# Shaping a minibinder against an Enterococcus cecorum MerR-type protein

The target is an HTH merR-type domain-containing protein from Enterococcus cecorum, or possibly one domain of it: MSDFLKQIFANDNVLVGISELSKMCNLSPRQLRYWEQKGYIQSVEEKSGNPVARKYRLFMVVKVQLIKNYMDQGDSLSKAVEKAEQKFTLVRSFQQLFKQGAIQLKVLDNNVVFIIFGPIENVETYFVVKFDQSSNQLTTFVINDTSDKSLKNFLNP

The starting binder has 70 residues in three helices: MSSKQKKALSLFLALLLEAEKKKNKPKAEKLKKFLRSVLDFAKFLKSKEPSPREYRYAQVEALSAFAEFI

This is the structural model for those sequences.
């Protein structure tokens, strides 16, 4: 139930065609082919003579979205690609970390997210970052019990 | 946990603490954007059964917000 990090960072085996990618990112297929020609993005390798349309892994779709977002913020294409590559590398590193379950993410009352680290230092002590959407506040605290019942005590300090 | 995983964990914790301290307001706002996307993702799944396409869109949105935070 509380595996939203695993769900968000799941399986990079899903493939997205160039037409769907174009719609998702609001970029023309011509722009996407140009970016691939320049080596800024990569489709899944296919053998010579394969008539199927280009396919992209889901995390490559994320890279495309990052490049577009940086360009929309005023960066040149080359600068946007540079920034996106740095972030893309970090996202790939975090995918493995979250797969191991070292960090829990729990949602309560549709408005509150708890990010839970621990246990800390061989004791049942957890560091928690709380985000409350209704107040737009980030807070931190330490607890010894990460159950939903215990976490509910932190919804109304 | 591998050395590479330990470095990623340390980085993530440092970024969360920096965002919480409010000295880095842009970082805090990016974290909030990611966490709002997580709340939207969770609410979306609870309220209906998304198609594979809708799931991919929600997943890409959350991942993109995460990437901008880190």
């Amino acid at each position: 139930m509380s595996d939203f990090l695993k769900q968000i960072f799941a399986n990079d085996n899903v493939l997205v065609g160039i037409s769907e990618l174009s719609k998702m990112c609001n970029l023309s297929p011509r722009q996407l082919r140009y970016w691939e020609q320049k080596g800024y993005i990569q489709s899944v390798e296919e053998k010579s003579g394969n008539p199927v349309a280009r396919k992209y892994r889901l995390f490559m779709v994320v890279k495309v979205q990052l490049i577009k977002n940086y360009m929309d913020q005023g960066d040149s294409l080359s600068k946007a690609v540079e920034k996106a590559e740095q972030k893309f590398t970090l996202v790939r590193s975090f995918q493995q970390l979250f797969k191991q379950g070292a960090i829990q993410l729990k949602v309560l009352d549709n408005n509150v997210v708890f990010i839970i680290f621990g246990p800390i230092e061989n004791v049942e002590t957890y560091f928690v970052v709380k985000f409350d959407q209704s107040s737009n506040q980030l807070t931190t605290f330490v607890i010894n019990d990460t159950s939903d019942k215990s976490l509910k005590n932190f919804l109304n300090p | 946990m591998s050395s590479k995983q330990k470095k990623a964990l340390s980085l993530f914790l440092a970024l969360l603490l920096e965002a919480e301290k409010k000295k880095n307001k842009p970082k805090a706002e990016k974290l909030k954007k990611f966490l709002r996307s997580v709340l939207d993702f969770a609410k979306f799944l609870k309220s209906k059964e998304p198609s594979p396409r809708e799931y991919r869109y929600a997943q890409v949105e959350a991942l993109s917000a995460f990437a901008e935070f880190i």

Binder helix 1 lies against target F94, L97, I103, F117 and F127. Helix 2 crosses the target's strands at V113, F131 and L138 and reaches its F4 and I8. Helix 3 runs from target E20 and M24, past F9, to K87.

All structures and binding outcomes here come from computation, and none has been measured. Each trial alters the template, meaning the best design so far, and is compared with it.

## The aromatic patch and the helix 3 face

Trial 1 models L13V+Y57S, which appears to leave binding unaffected. The shorter valine keeps target F117 but loses F127, and serine only grazes target M24, where tyrosine rested. Neither contact seems essential, and the starting design remains the template.

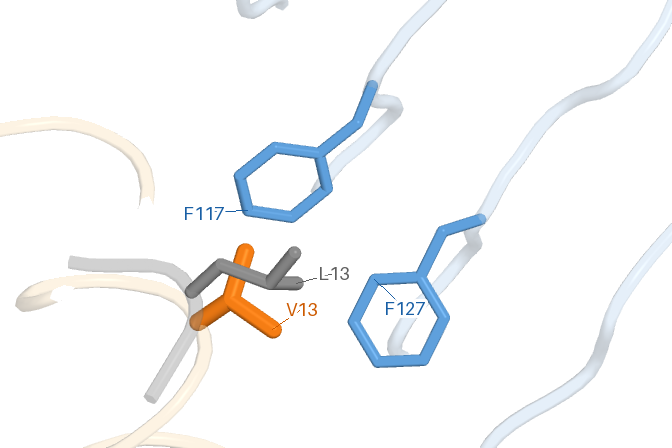
L13V beside target F117 and F127, with the old side chain gray, the new one orange and target residues blue. Here and below, any dashes link polar atoms that lie close in one sampled model; some don't hold up in repeat predictions, and the text doesn't count them.

Trial 2 makes the changes R36K+L63Y, and the predicted hold is neither tighter nor looser. Lysine stays against target F131 but drops the hydrogen bond to N136. Tyrosine keeps target F9 and V62 while trading I8 and F59 for F88 and V91, perhaps an even exchange of hydrophobic surface. The template stands.

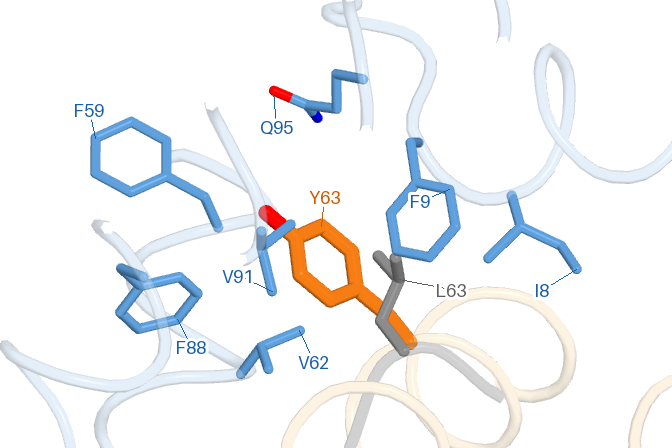
L63Y among target I8, F9, F59, V62, F88 and V91.

Swap in Q59V+A67D for trial 3, and the design is expected to bind like the template. Valine cannot reproduce glutamine's hydrogen bonds to the backbone of target Q7 and I8, but still touches I8 and L58. Aspartate keeps target L66 and adds V62 and K87, whose positive charge may help accommodate it. Neither change is kept.

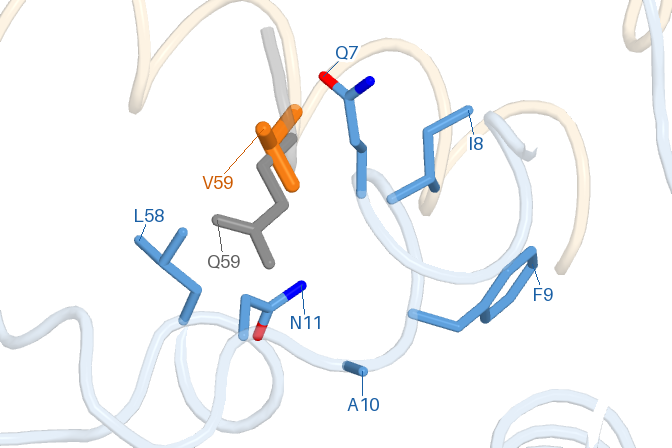
Q59V near target Q7, I8 and L58.

## The strand surface and the I8 region

Trial 4 models M1V+L39M, which appears to impair binding. Binder position 1 hardly meets the target in either form. Methionine retains most of leucine's neighbors, including target V107, V113 and F131, but loses V112. Its more flexible chain may fit less snugly, although the pair does not isolate that effect. Both changes are dropped.

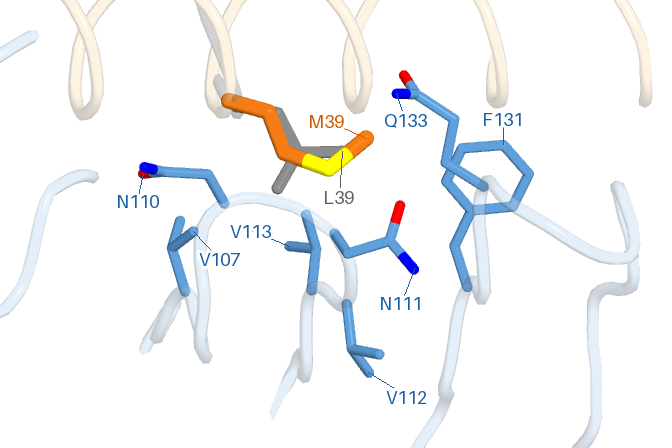
L39M among target V107, V112, V113 and F131.

Trial 5 brings Q59A+E68D, with no clear effect on the computed hold. Alanine gives up the backbone hydrogen bonds and most contact with target I8 and L58, while the shorter aspartate loses the hydrogen bond to target N69. These bonds look dispensable, though a new one from binder S64 to target Q65 may compensate. The template is unchanged.

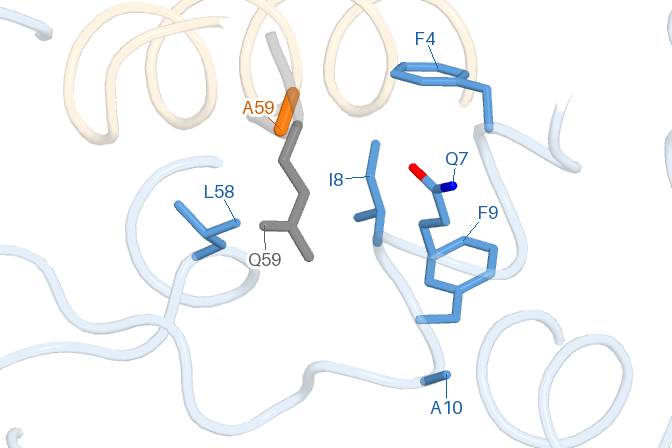
Q59A near target Q7, I8 and L58.

With L31E+K32L, trial 6 ends up a far weaker binder in the prediction. Binder L31 rests on target L138, whereas glutamate finds no steady partner. Leucine at 32 keeps target F131 and L138 but loses N136, including lysine's hydrogen bond to its backbone. Placing charge beside a greasy surface and removing a hydrogen-bond donor could both contribute. Neither change is carried forward.

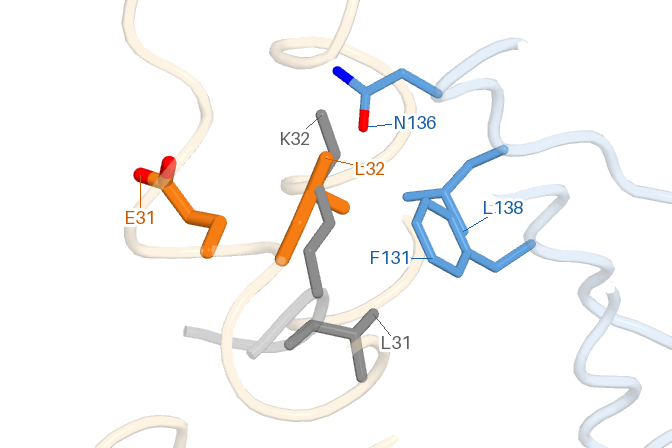
L31E+K32L beside target F131, N136 and L138.

## Aromatic contacts and their neighbors

Trial 7 models F12E+Y55A, and binding appears to suffer. Binder F12 nestles among target F94, F98, I103 and F117, while glutamate holds none of them, and other helix 1 contacts shift. Binder Y55 only brushes target Q7, and alanine makes no steady contact. The cost of burying a charge makes position 12 the likelier cause. The template stays.

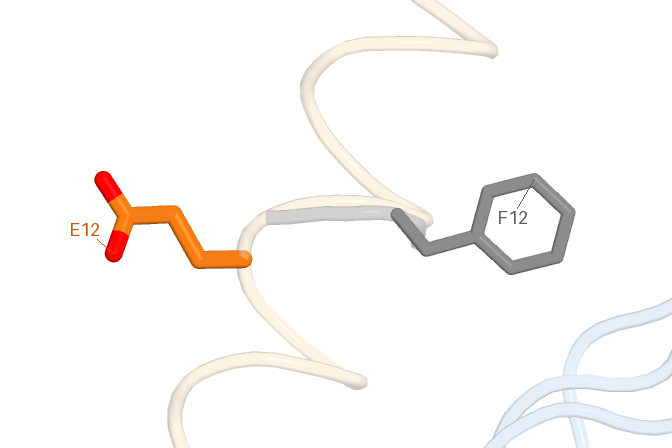
F12E, with the old binder laid onto the new pose and no target residue close enough to draw.

Trial 8 makes the changes F41H+R56H, and the predicted hold is looser. The more polar histidine at 41 loses phenylalanine's contacts with target F4, Q7 and I8. Histidine at 56, shorter than arginine and mostly uncharged, keeps target V14 and L58 but loses the salt bridge to target E20. Either loss could matter, and the pair is discarded.

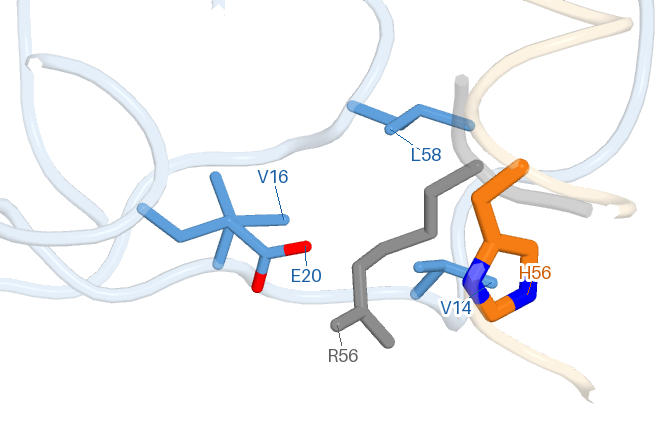
R56H near target V14, E20 and L58.

Put in L17V+R36Y for trial 9, and the expected result is a weaker binder. Valine falls short of target F127. Tyrosine keeps target F131 and adds Q133 but loses the N136 hydrogen bond. Trial 2 tolerates losing that bond, so the ring's bulk or the smaller residue at 17 seems a better explanation. Neither is adopted.

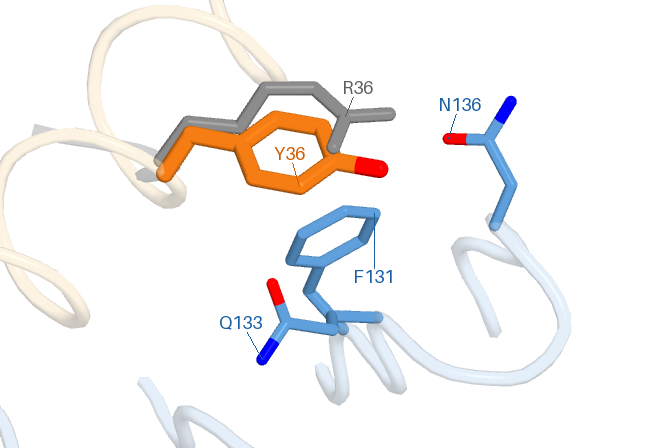
R36Y beside target F131, Q133 and N136.

Trial 10 models F41L+Q59F, which seems to leave binding as it is. Leucine retains only I8 of its position's target neighbors, and phenylalanine lies against target I8 and L58 without glutamine's hydrogen bonds. Binder position 41 apparently does not require a ring. The template remains the same.

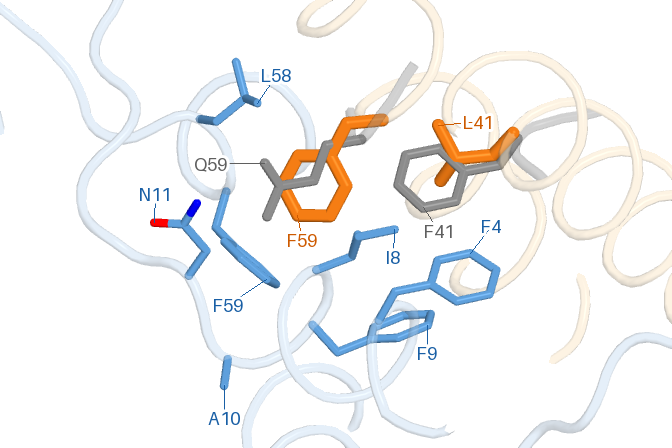
F41L+Q59F near target F4, I8 and L58.

Trial 11 brings L16F+L17M, and the computed hold is about the same. Phenylalanine keeps target I115, F117 and V129 and adds F94, while methionine preserves contact with target F127. Binder F12 meanwhile trades target F98 and I103 for L90 and S93, so the extra bulk may simply redistribute the packing. The pair is not kept.

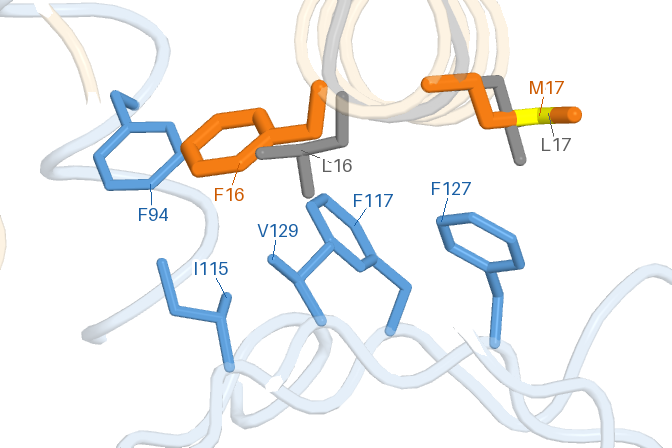
L16F+L17M among target F94, I115, F117, F127 and V129.

## The strand surface around T140 and F127

Swap in E20A+A28S for trial 12, and the design becomes a stronger predicted binder. The binder's E20 lies against target L138, T139 and T140, whereas alanine merely grazes T140. Binder position 28 only skims target L138 before and after, and binder V38 gains target I8. Removing a carboxylate with no charged partner may lower the cost of shedding water, though serine's share is unknown. Both changes enter the template.

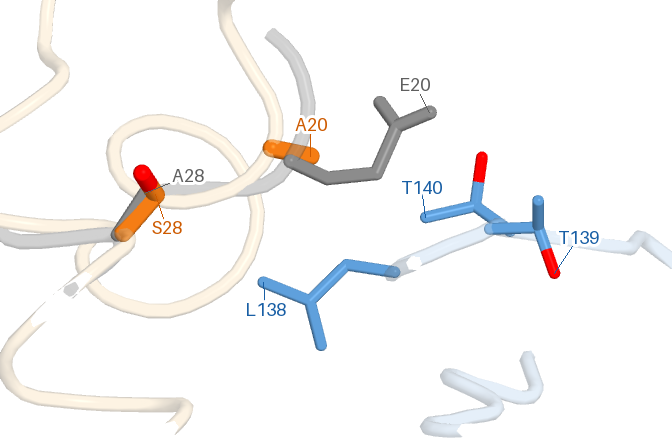
E20A+A28S beside target L138, T139 and T140.

Trial 13 models L17I+Y55K, and binding appears level with the new template. Isoleucine, the same size as leucine, still reaches target F127. Lysine loses only tyrosine's faint touch on target Q7. Little moves at the interface, and neither change is retained.

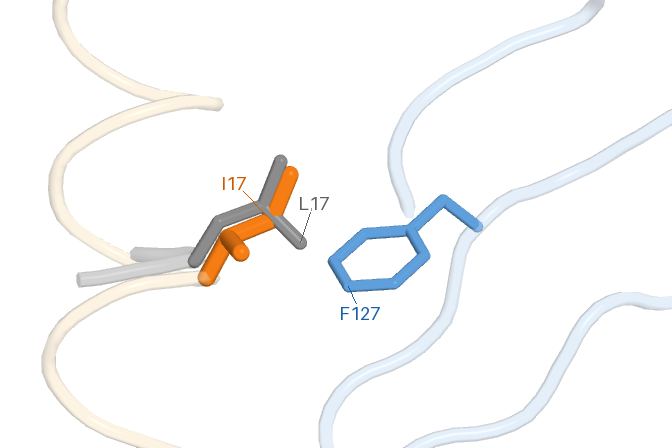
L17I beside target F127.

## The hydrophobic face and its rim

Trial 14 makes the changes F41W+S64Y, leaving the predicted hold neither tighter nor looser. Tryptophan keeps target F4 and I8 but not Q7. Tyrosine settles against target Q65 and L66, which serine scarcely reaches, and hydrogen-bonds to target N69 as binder E68 loses that bond. Gains and losses may cancel, and the template stands.

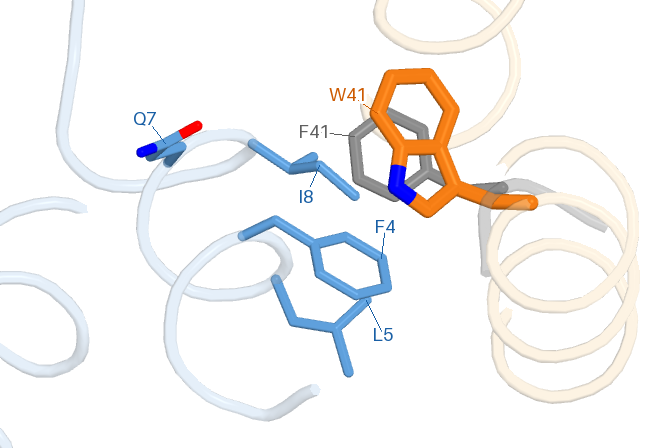
F41W near target F4, Q7 and I8.

With L16S+F41L, trial 15 ends up a stronger binder in the prediction. Serine keeps target F117 but loses I115 and V129, and leucine again keeps only target I8. Elsewhere, binder F12 gains target I115 and binder L45 gains target F4, while binder L17 leaves target F127. Smaller side chains may let the helices settle differently, but the contacts do not clearly explain the gain. F41L also appears in neutral trial 10, with a different partner and template, so neither change is isolated. Both join the template.

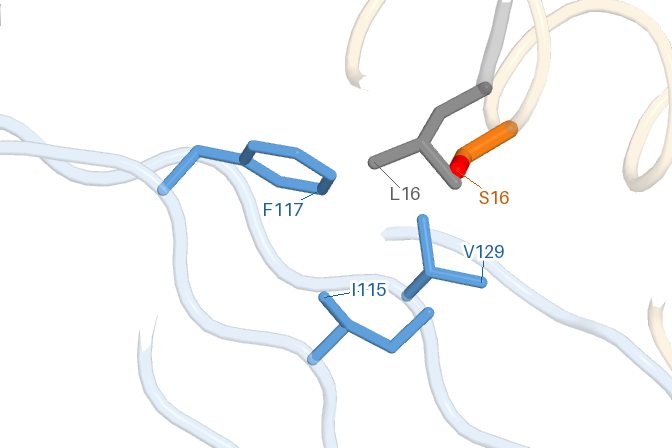
L16S near target I115, F117 and V129.

Trial 16 models Q5Y+L13T, which appears to weaken binding. Tyrosine leans on target S93 and Q96, whereas glutamine only skims that helix. Threonine keeps target F117 and loses F127. Valine does the same without penalty in trial 1, so threonine's polarity or the new ring may be responsible, although the template also differs. Both changes are dropped.

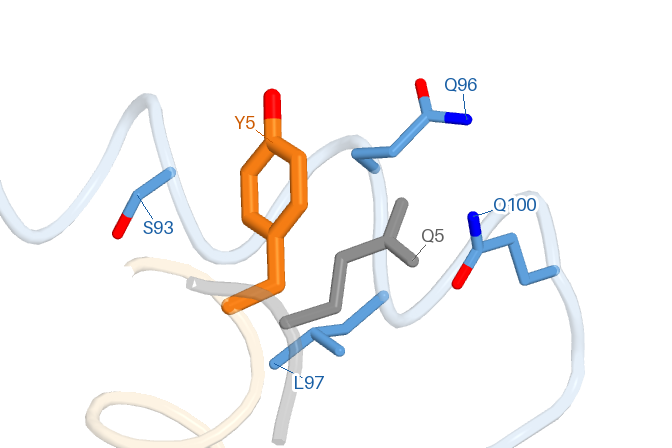
Q5Y beside target S93, Q96, L97 and Q100.

## The whole interface

The best design carries L16S+E20A+A28S+F41L. It is predicted to bind far better than the start, and its interface is modeled with confidence.

Its sequence is: MSSKQKKALSLFLALSLEAAKKKNKPKSEKLKKFLRSVLDLAKFLKSKEPSPREYRYAQVEALSAFAEFI

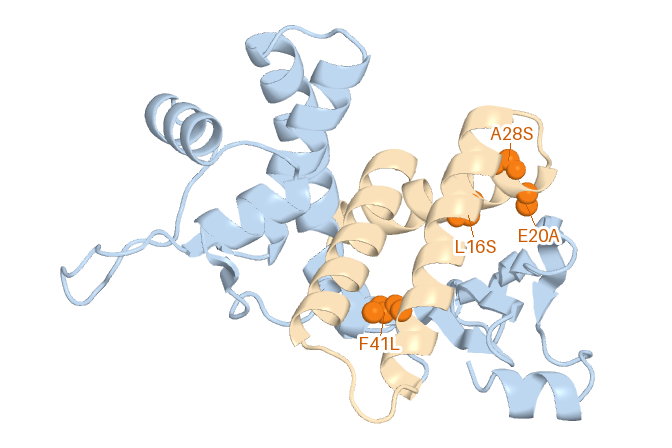
The final complex, with the target pale blue, the binder pale orange and side chains that differ from the start as orange spheres.

The predictions favor a binder that covers this target's hydrophobic surface with all three helices. Its F12 sits among the target's phenylalanines, L31, L35 and L39 cover the strands, and L63, F66 and I70 meet the target's helices. The polar contacts that look worth preserving join binder K32 to the backbone of target N136, and binder R56 to target E20. These assignments are inferences, since changes come in pairs and binder L35, F66 and I70 are never varied.

The favored binder also has small residues at 16 and 20, serine at 28, a leucine-sized hydrophobe at 17 and a nonpolar residue at 41, where leucine suffices. Position 59 is permissive, and added bulk at 16, 41, 63 or 64 brings no evident benefit. The predictions argue against acidic residues at 12 or 31 and against giving up the long, positively charged side chains at 32 and 56.